The target is Cupin 2 conserved barrel domain-containing protein.

Target sequence: MTMISKDRDVAFHRKGWGYEKLMANSELYCGKLLVVETGLRCSIHFHKLKDETFYIQDGCIIMRVWEDDSHGWPTGPMVFLEEFPNIEHGSEFLMEKGDRLVIPPNTPHQFIGVDAQSTIIEISTQHFEDDSYRIQKGD

Starting nanobody, numbered sequentially along the chain: QVQLVESGGGLVRTGGSLRLSCAASGSKFKIFAFKWYRQAPGLQREWIATIWIGGIADYASSVEGRFTGSRENEETVYLYLNNLEPEDTAVYYCEVQESGSNPRYWGQGTQVTVSS

Every structure and binding outcome here is a computed prediction, and none has been measured.

## Candidate 1: W52D/I56T

After W52D/I56T, the binder is predicted to hold the target far more loosely than the starting design, our first reference. In the binder's CDR2 loop, W52 rests against target I62, R64, E92 and I112, while I56 covers target G39, I112 and V114. The variant cannot be placed reliably. Smaller, more polar side chains probably cover this partly hydrophobic patch poorly, so both edits are dropped.

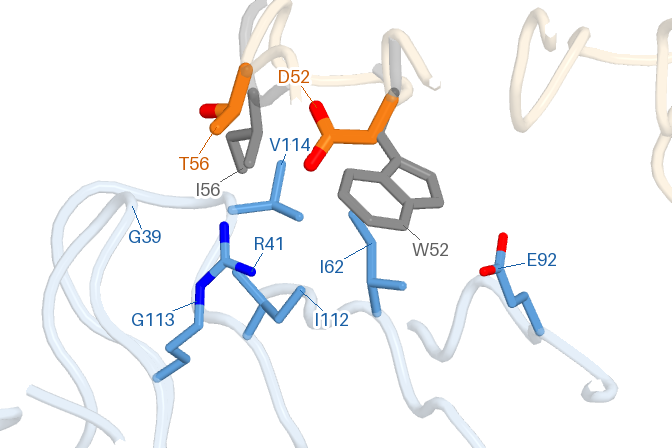
W52D/I56T laid onto the reference pose, with old side chains in gray, new ones in orange and target residues, including I62, E92 and I112, in blue. The close-ups each come from a single predicted structure, whose polar contacts are dashed; only those that persist from model to model count as bonds in the text.

## Candidate 2: T50S/I56A

After T50S/I56A, the predicted affinity is about the same. Binder position 50 makes no steady contact either way, while A56 trades the isoleucine's contacts for target R41. The pose shifts: binder K30 gains a salt bridge to target D115, and the binder's A57 backbone hydrogen-bonds to R41, but contacts with target F93, I62 and G90 are lost. These changes may cancel out, and the reference stays.

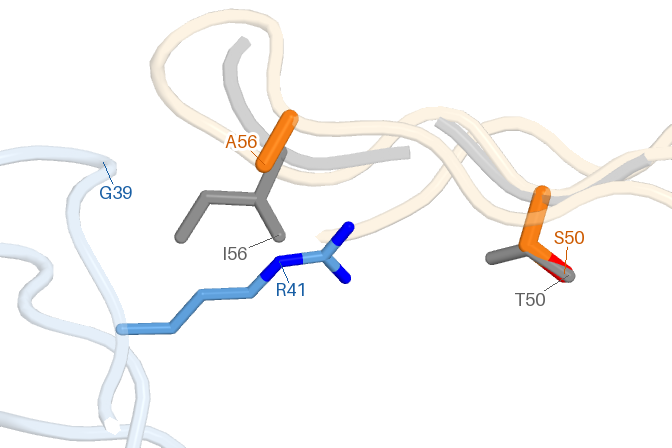
T50S/I56A near target G39 and R41, with the old binder laid onto the new pose.

## Candidate 3: K30Y/F32Y/W52L/Q97H

With K30Y/F32Y/W52L/Q97H installed, the nanobody is expected to be a far inferior binder. In the reference, CDR1's K30 grazes target L94 and E96, its neighbor F32 lies across target E92, F93 and L94, and CDR3's Q97 hydrogen-bonds to the E92 backbone. Replacing these along with W52 leaves no dependable pose and no single edit to blame.

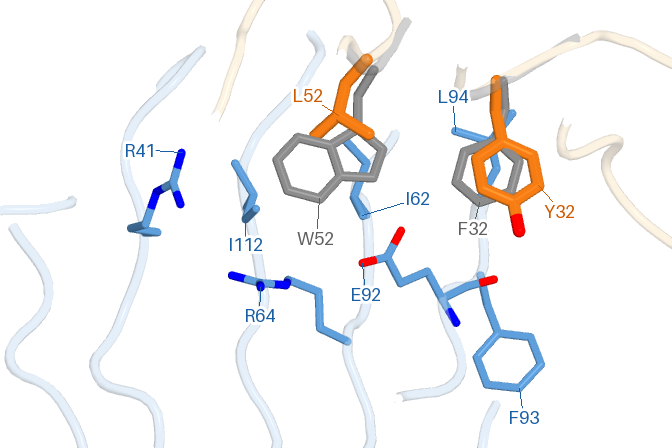
F32Y/W52L laid onto the reference pose, beside target I62, R64, E92 and L94.

## Candidate 4: F32Y/W52D/A57Q/S99L

The F32Y/W52D/A57Q/S99L variant's computed affinity sinks far below the reference's. Besides F32 and W52, it replaces binder A57, which skims target R41, and S99, which leans on target L94. The new contacts are uncertain, but W52 is a suspect: every large loss so far has removed it.

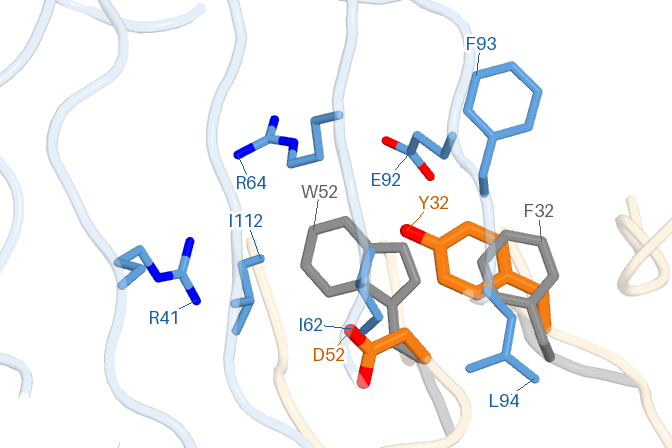
F32Y/W52D laid onto the reference pose, near target I62, E92, F93 and L94.

## Candidate 5: W52N/I53M

Following W52N/I53M, the nanobody is predicted to bind much more weakly. Binder I53 originally sits against target L94 and V114, and the variant has no clear placement. Methionine remains hydrophobic, so losing the ring at 52 is the likelier cause.

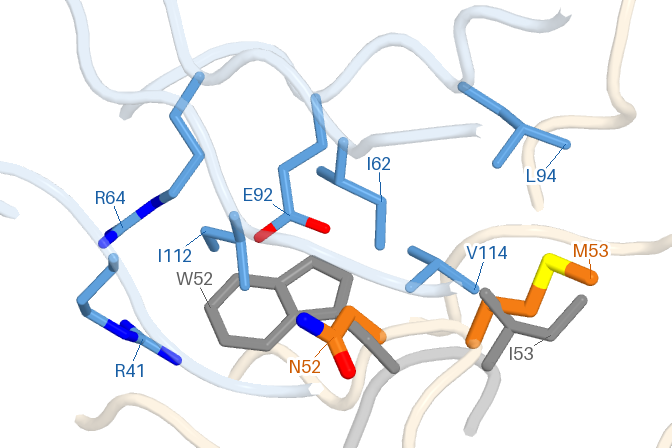
W52N/I53M with target I62, R64, L94 and V114.

## Candidate 6: F29Y/W52Y/G54A/P103R

F29Y/W52Y/G54A/P103R favors binding in the prediction, and this candidate becomes the reference. Binder Y52 keeps contact with target I62 and E92, gives up R64 and I112, and adds a hydrogen bond to E92. Binder A54 just reaches target T38 and V114, while positions 29 and 103 make no steady contact before or after. Tyrosine's ring and hydroxyl plausibly suit this mix of hydrophobic and charged residues, though the gain belongs to the edits as a group.

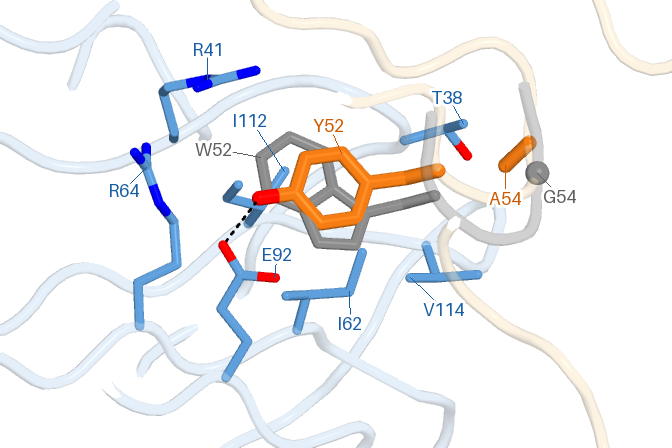
W52Y/G54A with target T38, I62, E92 and V114.

## Candidate 7: F32S/Y52N/D58Q/R104N

After F32S/Y52N/D58Q/R104N, the modelled binder grips the target far more loosely than the reference does. The edits remove the rings at 32 and 52 and neutralize binder D58, which forms salt bridges with target R41 and R64. Binder R104 only brushes target E88 in the reference. No reliable pose emerges, perhaps because packing and charge pairing disappear together.

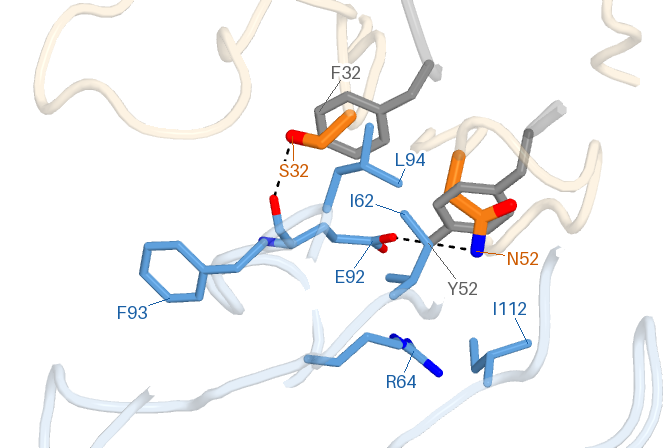
F32S/Y52N with target I62, E92, F93 and L94.

## Candidate 8: Y52K/I56V

After Y52K/I56V, the computed affinity is far lower, and the pose is unresolved. Valine modestly trims the side chain facing target G39 and I112. Lysine is the more drastic change: although it could pair with target E92, its flexible chain probably cannot replace a ring against I62.

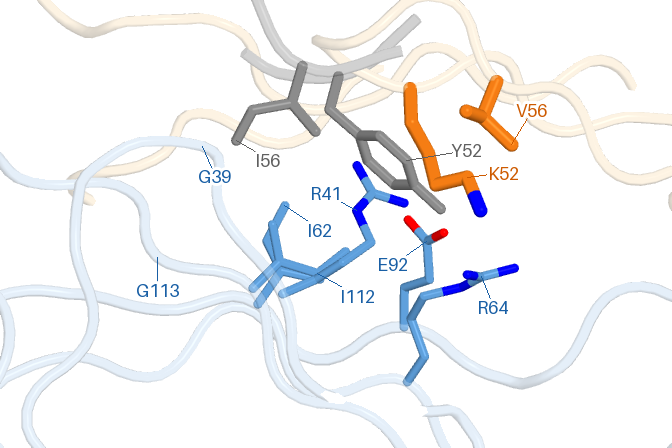
Y52K/I56V with target G39, I62, E92 and I112.

## Candidate 9: Y52D/Y59L

With Y52D/Y59L in place, the design is predicted to be a much poorer binder, with no trustworthy pose. Binder Y59 has no steady target contact, which points toward position 52. Aspartate there removes the ring and may be repelled by target E92.

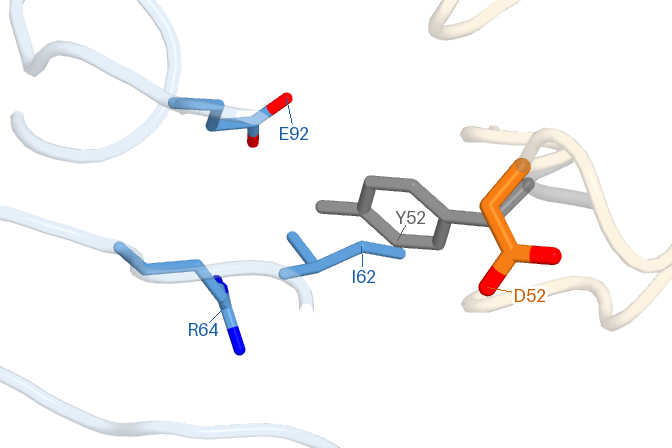
Y52D laid onto the reference pose, facing target I62, R64 and E92.

## Candidate 10: A33L/A57I

The A33L/A57I variant's predicted affinity rises above the reference's, and both edits carry forward. In CDR1, L33 reaches target E92, where alanine made no steady contact. Binder I57 loses alanine's faint touch on target R41, and Y52 moves its hydrogen bond from target E92 to R64. Leucine's extra packing is a plausible explanation, but it is not tested alone.

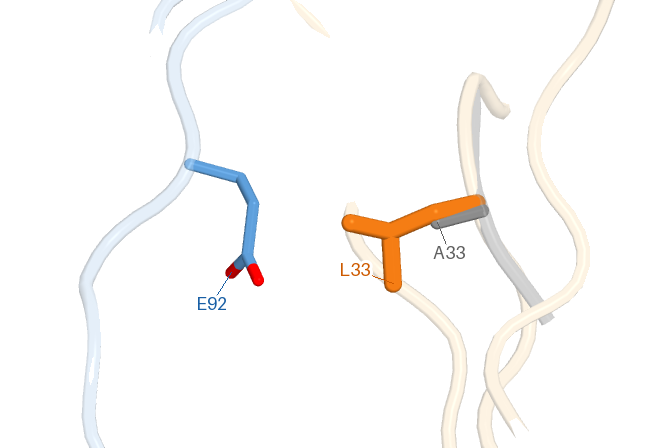
A33L beside target E92.

## Candidate 11: K30R/I56V

Following K30R/I56V, the nanobody is expected to bind more strongly, making this the new reference. Binder R30 settles against target L94, which lysine only grazed. Binder V56 keeps target G39 and I112 and adds R41. Meanwhile, target E92 gains a salt bridge with binder R104 and loses its packing with Y52. Either edit could drive the gain, but valine's acceptance here further implicates Y52K in candidate 8.

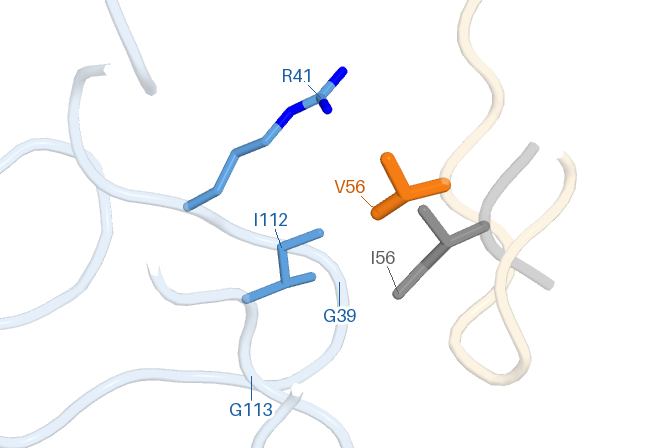
I56V with target G39, R41 and I112.

## Candidate 12: F32Y/L33R/D58E/N102G

F32Y/L33R/D58E/N102G strongly disfavors predicted binding. In the reference, binder F32 contacts target I62 and E92 through L94, L33 meets E92, and N102 skims E92 and F93. Binder D58 pairs with target R41 and R64 and touches L81. An added hydroxyl, a new charge or a longer acid could each upset this fit, but without a dependable pose the cause stays open.

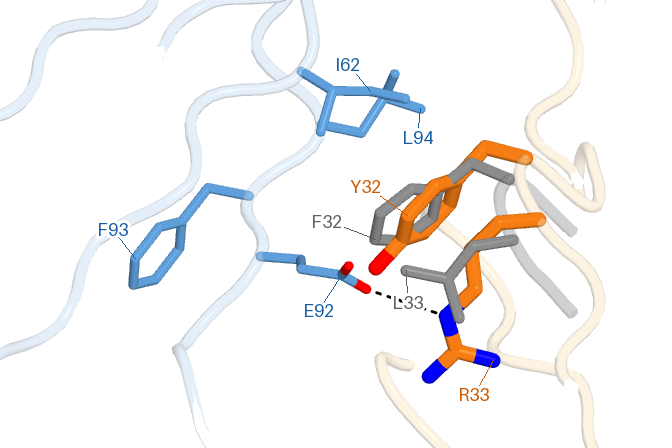
F32Y/L33R with target I62, E92, F93 and L94.

## Candidate 13: K35N/D58F

After K35N/D58F, the binder's computed hold is far looser than the reference's. Binder N35 loses lysine's salt bridge to target E92, and R104's bridge to E92 goes too. Binder F58 lies against target R41, R64 and I112 but cannot form aspartate's salt bridges. That packing, plus a restored hydrogen bond from binder Y52 to E92, apparently cannot make up for the lost charge pairs.

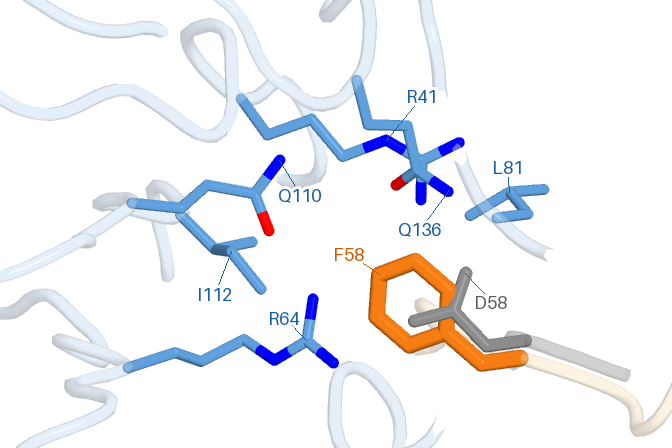
D58F with target R41, R64, L81 and I112.

## Candidate 14: S101T/R104K

After S101T/R104K, the modelled affinity is essentially unchanged, and the reference stays. In CDR3, position 101 makes no steady contact either way. K104 loses arginine's salt bridge to target E92 and its hydrogen bond to the target's G90 backbone, suggesting that these contribute little.

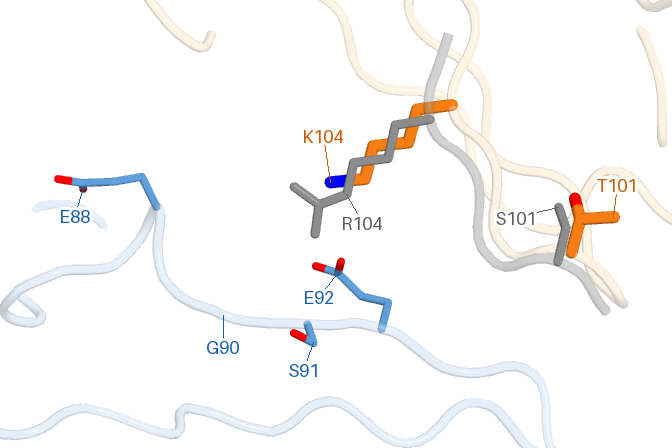
S101T/R104K near target E88, G90, S91 and E92.

## Candidate 15: A54N/R104K

With A54N/R104K installed, the nanobody is predicted to be an inferior binder. K104 again loses arginine's contacts, while binder N54 stays against target V114 and adds a hydrogen bond to the target's G113 backbone. Since R104K was tolerated in candidate 14, A54N is the likelier cause. Burying its polar amide may cost more than the new bond returns.

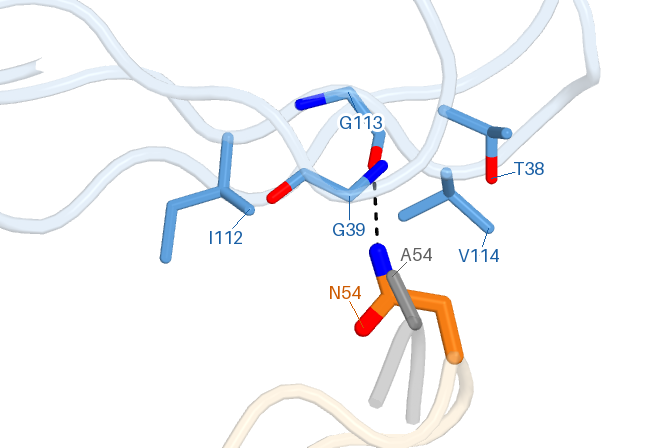
A54N with target T38, G113 and V114.

## The final design

Candidate 11 is the best overall, with predicted binding far stronger than the starting design's. It carries F29Y/K30R/A33L/W52Y/G54A/I56V/A57I/P103R.

Final sequence: QVQLVESGGGLVRTGGSLRLSCAASGSKYRIFLFKWYRQAPGLQREWIATIYIAGVIDYASSVEGRFTGSRENEETVYLYLNNLEPEDTAVYYCEVQESGSNRRYWGQGTQVTVSS

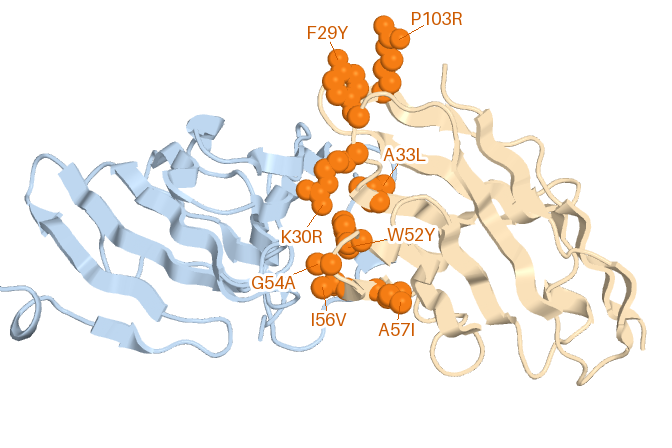
The final complex, with the target in pale blue, the binder in pale orange and side chains that differ from the start as orange spheres.

## What this target wants

The predictions favor aromatic packing flanked by complementary charges. On the binder, that means F32 across target I62 and E92 through L94, and a ring at 52, tyrosine in the best design, against target I62, R64 and I112. Binder K35 supplies a positive charge for target E92, and D58 a negative one for target R41 and R64.

Around this core, the favored design places compact hydrophobic residues, I53, A54 and V56, near target V114 and I112. Binder R30 and S99 meet target L94, while L33 and Q97 engage E92. Binder positions 56 and 104 appear to allow some variation.

Since edits always came in groups, individual preferences remain inferences. Still, the predictions argue against a nonaromatic residue at binder position 52, against neutralizing 35 and 58 together, and probably against asparagine at 54, even though it adds a hydrogen bond.